Variants of a nanobody designed against 2-iminobutanoate/2-iminopropanoate deaminase

The target is 2-iminobutanoate/2-iminopropanoate deaminase: MNKHNKKTPVKTALFASKAPLEWAIVNNGTLYTAQIPIDDTGVVVAGGIEAQTRQTFNNLVHTLECAGESLDSVLQVLIYVTDREYLKTVNEVYAEYFSAPYPNRAAMVVAGLAREEILVEFVVYASATNAMIDSAAP

The starting nanobody, numbered sequentially along its chain, is: EVQLVESGGGLVQAGGSLRLSCAASGFDDRLVVYGWYRQAPGKQRVVVASIFDSDSTYYPDSVKGRFTISRDNAKNTVYLQMNSLKPEDTAVYYCAKRDFKKSKARHWGQGTQVTVSS

Modelled complex:
């Protein structure tokens, strides 16, 4: 095994990005990921901010399970939206997915995200002590 | 109390199709993921399909395009349609249910055997 590397990709079933990135990296007991509201063909889901927030969460849950983790492993969530008015809906969905003790969190309104149709993106840090990388997609 | 019962397994020739069913008591259509997993002899149990309450689906590359997971809330049933079967698909197939939150354990069925002959 290559034990000197400092970044271990998590194999997921998310649609492969055209950009040079991994959907998730594990290093030293921490999982790093950014999630956007794409479906299994890489298309941003329709249905506005609520549908996009749910898809972003589902992609996150999938990614965590591929790493042997769960939403309970999440330590910090950085929320990026393209309009302040979206935060109400994002918070409502967020409260369905998380329970106490909550991750640390910050929320930001940005001028835009990498694709024009993306209304929300999460950057997430989670603990990754279970190392279950061969279980690909849940 | 959640119970999952798989059916539809059997012997099929390579290139053929099977449809697995998973009947769920206590079927939940919100904030859950249902999945199909398989375990070949001497190997780890691995996921082959999952479906969220939003109908979002995920498939590993080994089955993408050949397997389709679906659910029918009226029948409390989750399905796995398996097409273009290959001998390497031979395994015991398990249905599983998981709440998104850690506090609920993943629930497993007892499994159904699928054997794909060349």
């Amino acid at each position: 095994m290559n034990k000197h590397n400092k970044k271990t990709p998590v194999k997921t079933a998310l649609f492969a990005s055209k950009a040079p990135l991994e959907w998730a990296i594990v290093n030293n007991g921490t999982l790093y990921t950014a999630q956007i509201p794409i479906d299994d063909t890489g298309v941003v889901v329709a249905g506005g901010i609520e549908a996009q927030t749910r898809q972003t969460f589902n992609n996150l849950v999938h990614t965590l399970e591929c790493a042997g983790e769960s939403l309970d492993s999440v330590l910090q969530v950085l929320i990026y939206v393209t309009d302040r008015e979206y935060l109400k809906t994002v918070n409502e969905v967020y409260a369905e997915y998380f329970s106490a003790p909550y991750p640390n969190r910050a929320a930001m309104v940005v001028a835009g995200l990498a694709r024009e149709e993306i209304l929300v993106e999460f950057v997430v840090y989670a603990s990754a002590t279970n190392a279950m990388i061969d279980s690909a997609a849940p | 109390e959640v119970q999952l019962v798989e059916s539809g397994g059997g012997l099929v020739q390579a290139g053929g199709s099977l449809r697995l069913s998973c009947a769920a008591s206590g079927f939940d259509d919100r904030l859950v993921v249902y999945g199909w997993y398989r375990q070949a002899p001497g190997k780890q149990r691995v996921v082959v399909a999952s479906i969220f309450d939003s109908d979002s689906t995920y498939y590993p590359d080994s089955v993408k395009g050949r397997f389709t997971i679906s659910r029918d809330n009226a029948k409390n049933t989750v399905y796995l349609q398996m097409n273009s079967l290959k001998p390497e698909d031979t395994a015991v197939y398990y249905c599983a249910k998981r709440d998104f939150k850690k506090s609920k354990a993943r629930h497993w069925g007892q499994g159904t055997q699928v054997t794909v002959s060349s």

All structures and binding outcomes described here come from computation, not from experimental measurement.

The likely effect of Y58F, in CDR2 of the starting design, is that binding stays about the same. Binder Tyr58 rests against target Leu14, Asn59 and His62, and hydrogen bonds to the Asn59 side chain and the backbone of Asn58 and Asn59. Phenylalanine keeps the packing and gives up the hydrogen bonds, which suggests that the ring contributes more than the hydroxyl. The starting design is retained.

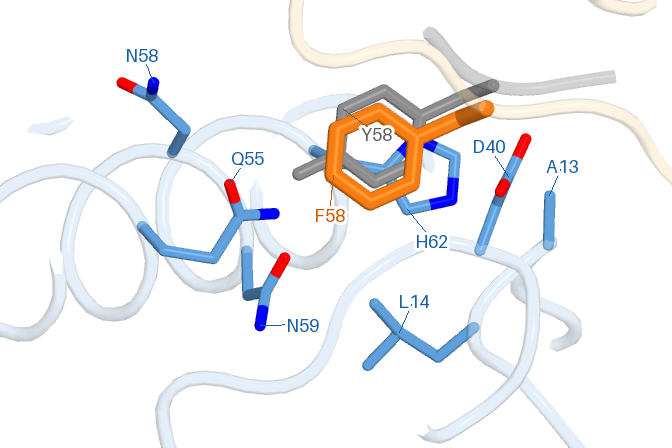
Y58F is shown with the old side chain in gray, the new one in orange and target residues, including Leu14, Asn58, Asn59 and His62, in blue. Dashes in these pictures mark polar contacts in a single prediction; the description keeps to bonds found in a majority of the models.

Modeling suggests that, upon T57Y, the binder loses affinity for the target. Thr57 in CDR2 hydrogen bonds to Asp40 in a target loop. The variant cannot be placed reliably, so its contacts are unknown, but a tyrosine may carry its hydroxyl too far from the backbone to replace that of threonine. Thr57 stays.

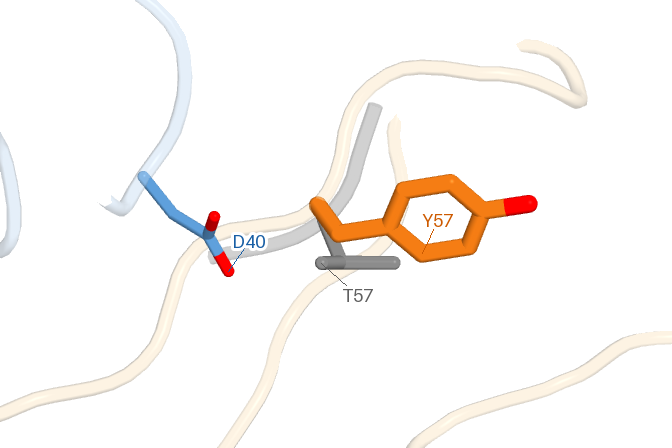
T57Y is shown with target Asp40.

Set against the starting design, the Y58I variant is predicted to bind less well. No dependable bound structure emerges for it. A plausible reading is that the short, branched isoleucine cannot reproduce the flat surface that tyrosine presents to target Leu14, Asn59 and His62. The change is dropped.

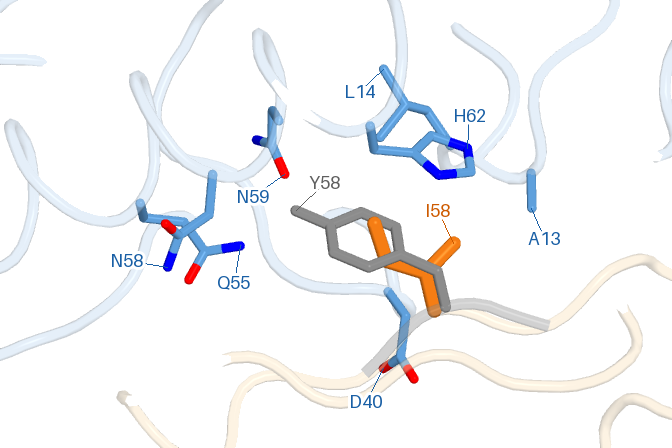
Y58I is shown with target residues including Leu14, Asn59 and His62.

For F100V, in CDR3, the computed result is a large increase in binding. Valine lies against the same target residues as phenylalanine, Val61 and Tyr97, and the neighboring binder Lys101 gains a hydrogen bond to target Ser99. The smaller hydrophobic side chain may fit this helical surface more comfortably and let the loop settle, although the contacts alone hardly explain so large a gain. This variant becomes the best design so far.

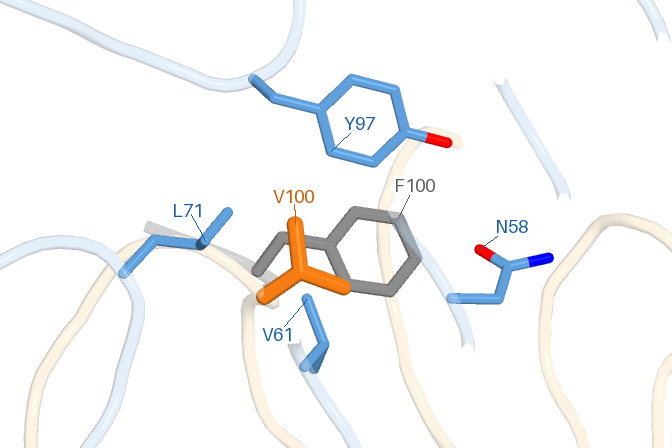
F100V is shown with target Asn58, Val61, Leu71 and Tyr97.

The expected effect of Y58W on this new background is that binding gets much weaker. Tryptophan still touches target Leu14, Asn59 and His62 and extends to Ala13 and Asp40, while binder Lys64 gains a hydrogen bond to the Asp40 backbone. The tyrosine's hydrogen bonds, here to target Gln55, Asn58 and Asn59, disappear. Since phenylalanine forgoes hydrogen bonding without a clear penalty, the bulk of the indole is the likelier cause. Tyr58 is kept.

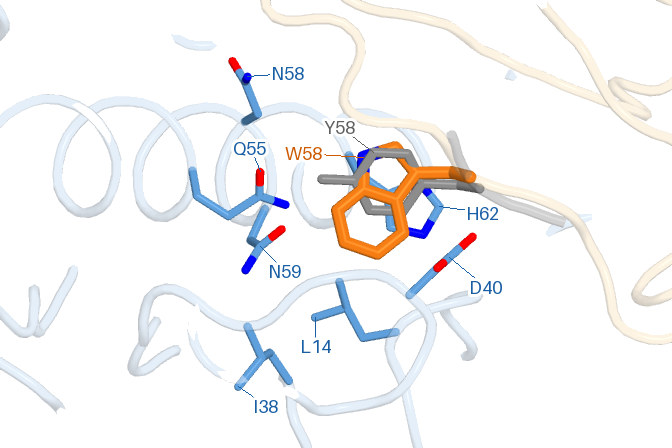
Y58W is shown with target residues including Leu14, Asp40, Asn59 and His62.

Modeling indicates that L31F, in CDR1, costs the binder affinity. Leucine and phenylalanine both lie against target Glu96 and Tyr97, but the variant lacks the hydrogen bond from binder Lys101 to target Ser99. The larger ring finds no new partner and may disturb CDR3, which also uses target Tyr97. Leu31 remains.

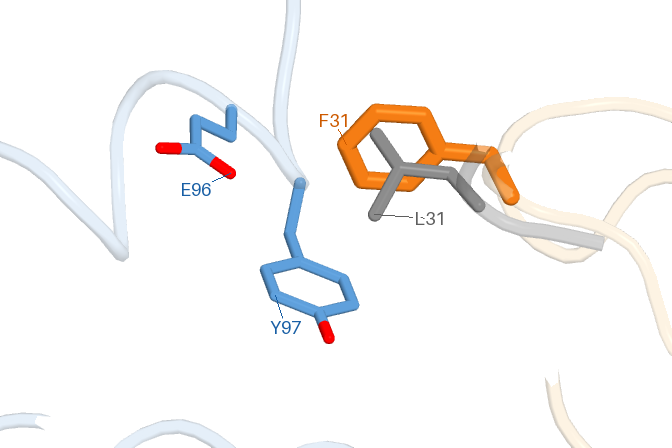
L31F is shown with target Glu96 and Tyr97.

When the S54N variant is compared with the best design so far, its predicted binding is superior. Ser54 in CDR2 hydrogen bonds to target Asn58, and asparagine keeps that partner while also reaching Gln55, about a turn away on the same helix. An amide is longer than a serine side chain and has separate donor and acceptor groups, which probably suits it to bridging these residues. S54N is carried forward with F100V.

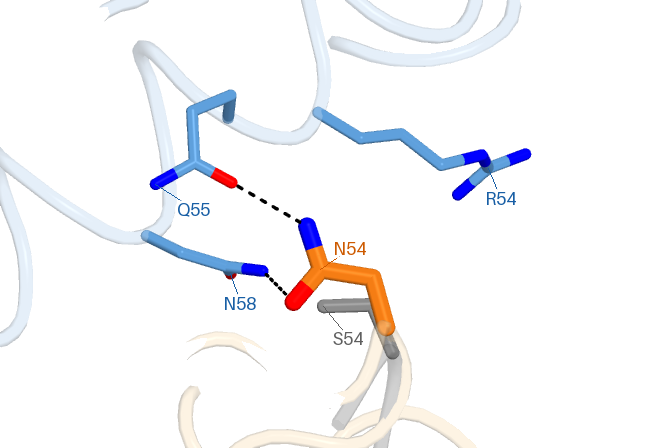
S54N is shown with target Arg54, Gln55 and Asn58.

For R98K with S103N, both in CDR3, the prediction is essentially no difference in binding. Binder Arg98 lies against target Glu65, which the shorter lysine only grazes. Binder Ser103 hardly reaches target Ser70, whereas asparagine rests on it and forms a hydrogen bond from its own backbone to target Asp72. A loss and a gain may cancel, or neither may matter much. Neither change is kept.

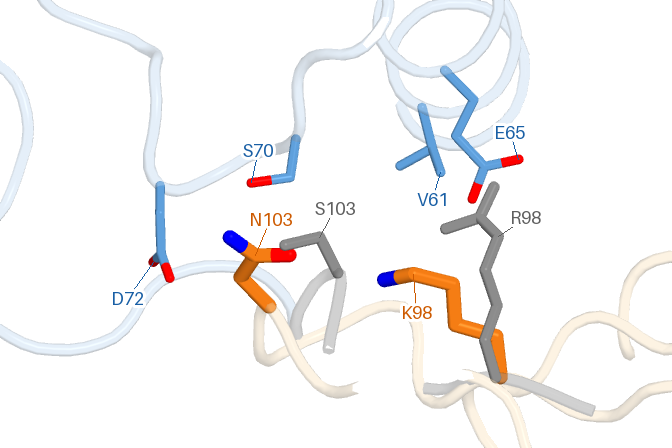
R98K and S103N are shown with target Val61, Glu65, Ser70 and Asp72.

The predicted effect of R98F together with R106K is that binding gets stronger. Binder Phe98 takes over the arginine's packing against target Glu65, and binder Lys106 preserves the salt bridge to that glutamate. Binder Lys101 now leans on target Glu96 and loses its hydrogen bond to Ser99. A ring may cover the glutamate's aliphatic stem well while a single positive partner suffices for its charge, but the contributions of the two changes cannot be separated. Both enter the best design so far.

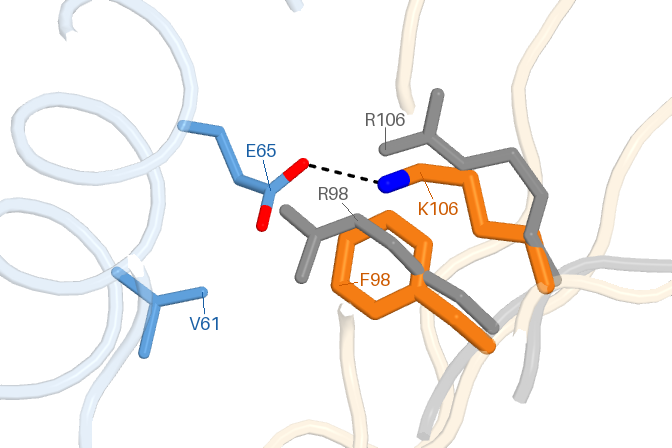
R98F and R106K are shown with target Val61 and Glu65.

Modeling suggests that, with N54E, the binder loses a great deal of affinity. The hydrogen bonds to target Gln55 and Asn58 vanish, and glutamate, whose charged side chain cannot act as a donor, finds no lasting partner. Elsewhere, binder Phe52, Lys101 and Ser103 lose interactions with target His62, Glu96 and Glu65, respectively. Binder Tyr37 and Lys106 gain contacts with target Glu65, as Phe98 does with target Val61, suggesting that the whole binder shifts. Asn54 is retained.

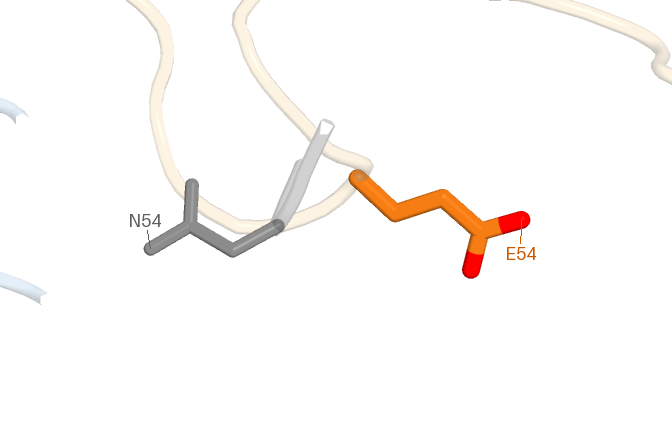
N54E is shown with the old binder laid onto the new pose and no target residue close enough to be drawn.

The variant combining Y58T and V100Y is predicted to bind far less well than the best design so far. Its position on the target is too uncertain to assign contacts. Threonine removes the ring that lies against target Leu14 and His62, while tyrosine returns an aromatic group to the site facing target Val61 and Tyr97. The earlier Y58I and F100V results suggest that either change could be harmful, and both are discarded.

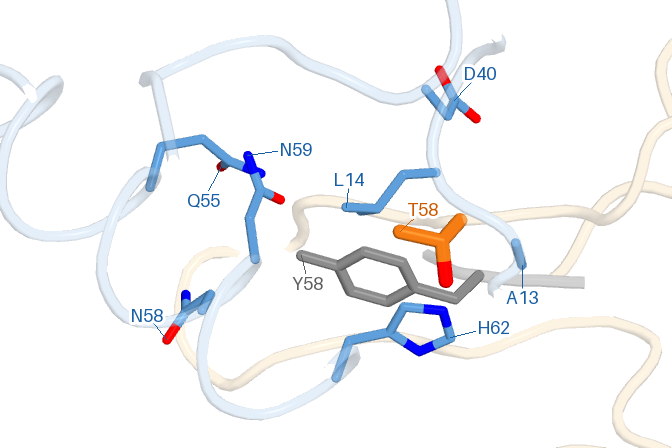
Y58T is shown with target residues including Leu14, Asn58, Asn59 and His62.

For S56T with S103H, the computed outcome is a large decrease in binding. Binder Thr56 keeps the serine's hydrogen bond to target Gln55 and adds packing there. At binder position 103, the serine's hydrogen bond to target Glu65, present in the best design so far, gives way to histidine resting on target Ser70. Binder Lys104 leaves Ser70, and Phe98 picks up target Val61. The lost bond is a plausible cause, though a cost from threonine is not excluded. Both serines stay.

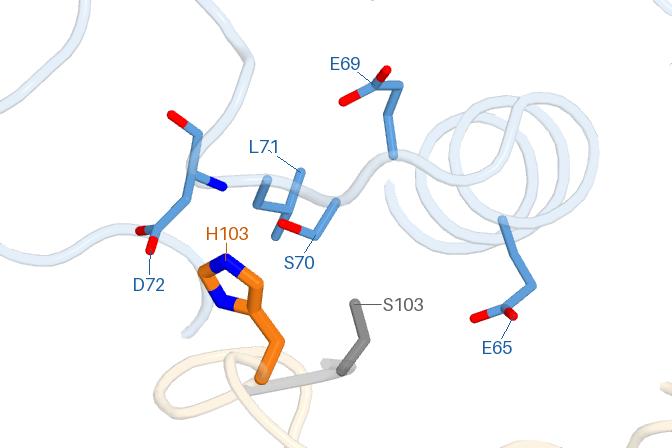
S103H is shown with target residues including Glu65, Ser70 and Asp72.

The expected effect of S56N paired with F98N is much weaker binding. Binder Asn56 touches target Gln55 but hydrogen bonds to the Asp40 backbone instead, and binder Asn98 scarcely reaches target Glu65. Binder Lys101, Ser103 and Lys104 also lose interactions with target Glu96, Glu65 and Ser70, respectively. This pattern hints that the Phe98 ring supports the CDR3 loop, although neither change is tested alone. The pair is set aside.

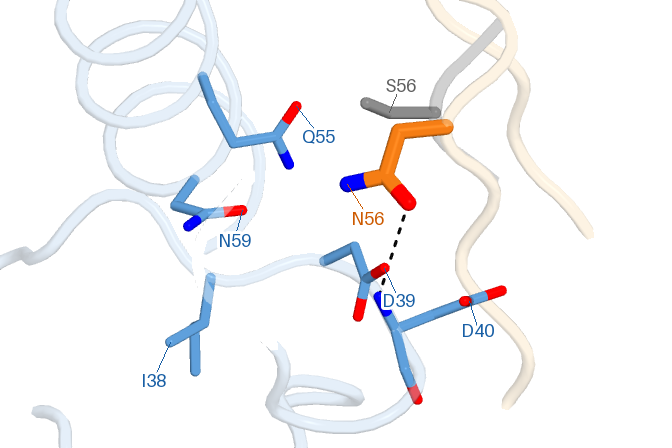
S56N is shown with target residues including Asp40 and Gln55.

Modeling indicates that, after Y59M, the binder roughly retains its affinity. Tyrosine and methionine at this CDR2 position each make only glancing contact with target Ala13, and the adjacent binder Tyr58 gains packing against target Asn59. The position appears peripheral, which would explain its tolerance. With no clear benefit, the change is not adopted.

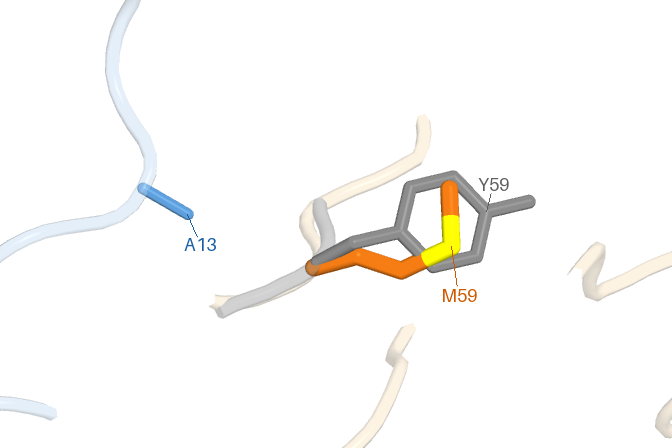
Y59M is shown with target Ala13.

Set against the best design so far, the Y58R variant has inferior predicted binding. Arginine keeps contact with target His62 and a hydrogen bond to Asn59, but trades Leu14 for Ala13 and loses the bonds to the target backbone. Binder Asp53 gains a salt bridge to target Arg54 and a hydrogen bond to Asn58, while binder Phe98 reaches target Val61 and Lys101 stops packing against target Glu96. The additions apparently do not compensate for a well-fitting ring, and Tyr58 stays.

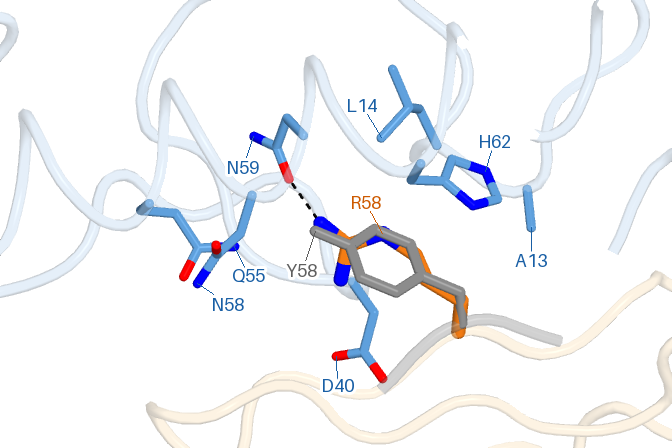
Y58R is shown with target residues including Ala13, Leu14, Asn59 and His62.

For F52T with F98L, the prediction is a large drop in binding. Phe52 in CDR2 spans target Asn58, Val61 and His62, of which threonine reaches only Asn58. Binder Leu98 merely brushes target Val61 and Glu65. Binder Lys106 adds packing against Glu65, but Ser103 loses its hydrogen bond there and Lys104 parts from target Ser70. Less aromatic coverage of the helix probably underlies the result, with the share of each change unknown. Neither is carried forward.

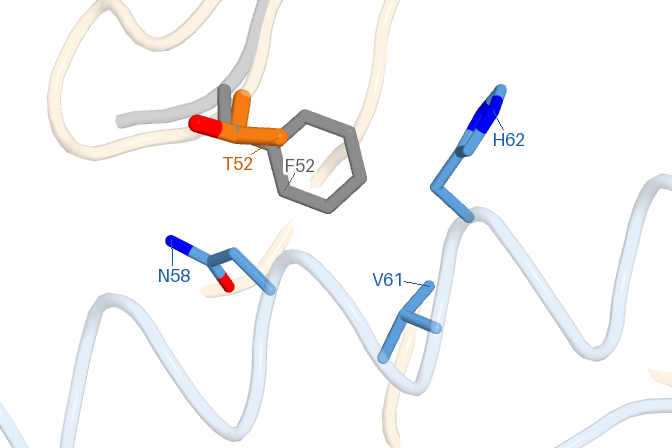
F52T is shown with target Asn58, Val61 and His62.

The best design overall carries S54N, R98F, F100V and R106K, has a confidently modeled interface, and is predicted to bind far better than the starting design. Its sequence is: EVQLVESGGGLVQAGGSLRLSCAASGFDDRLVVYGWYRQAPGKQRVVVASIFDNDSTYYPDSVKGRFTISRDNAKNTVYLQMNSLKPEDTAVYYCAKFDVKKSKAKHWGQGTQVTVSS

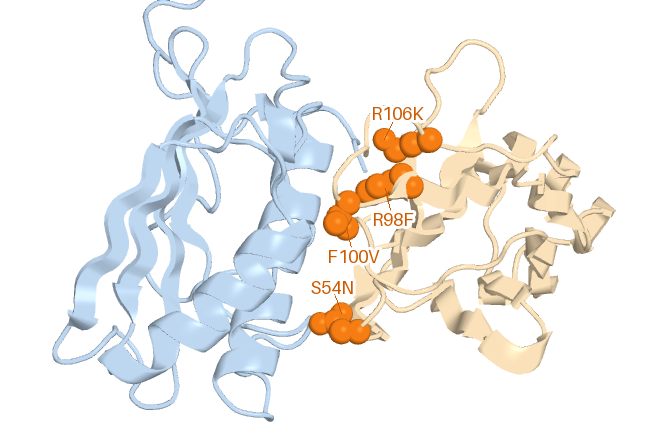
The final complex is shown with the target in pale blue, the binder in pale orange and the side chains that differ from the start as orange spheres.

The predictions favor a binder that covers the target's helical face from Gln55 to Glu65 with moderately sized rings and short polar side chains. In CDR2, position 58 is best served by tyrosine or phenylalanine against target Leu14 and His62, and Phe52 covers target Asn58, Val61 and His62. Around these rings, a neutral amide at binder position 54 bridges target Gln55 and Asn58, while the small hydroxyl side chains of Ser56 and Thr57 meet target Gln55 and Asp40.

At target Tyr97, the predictions prefer aliphatic side chains, with binder Val100 and Leu31 each outperforming phenylalanine. Target Glu65 is engaged through packing by binder Phe98, a hydrogen bond from Ser103 and a salt bridge from Lys106, although the evidence for these positions, as for 52 and 56, comes only from paired changes.

The models disfavor tryptophan, isoleucine or arginine at binder position 58, glutamate at 54, tyrosine at 57, and the combinations that replace Phe98 or lose the bond from Ser103. Added contacts do not reliably improve predicted binding, and the better guide appears to be a side chain whose size and polarity match its site.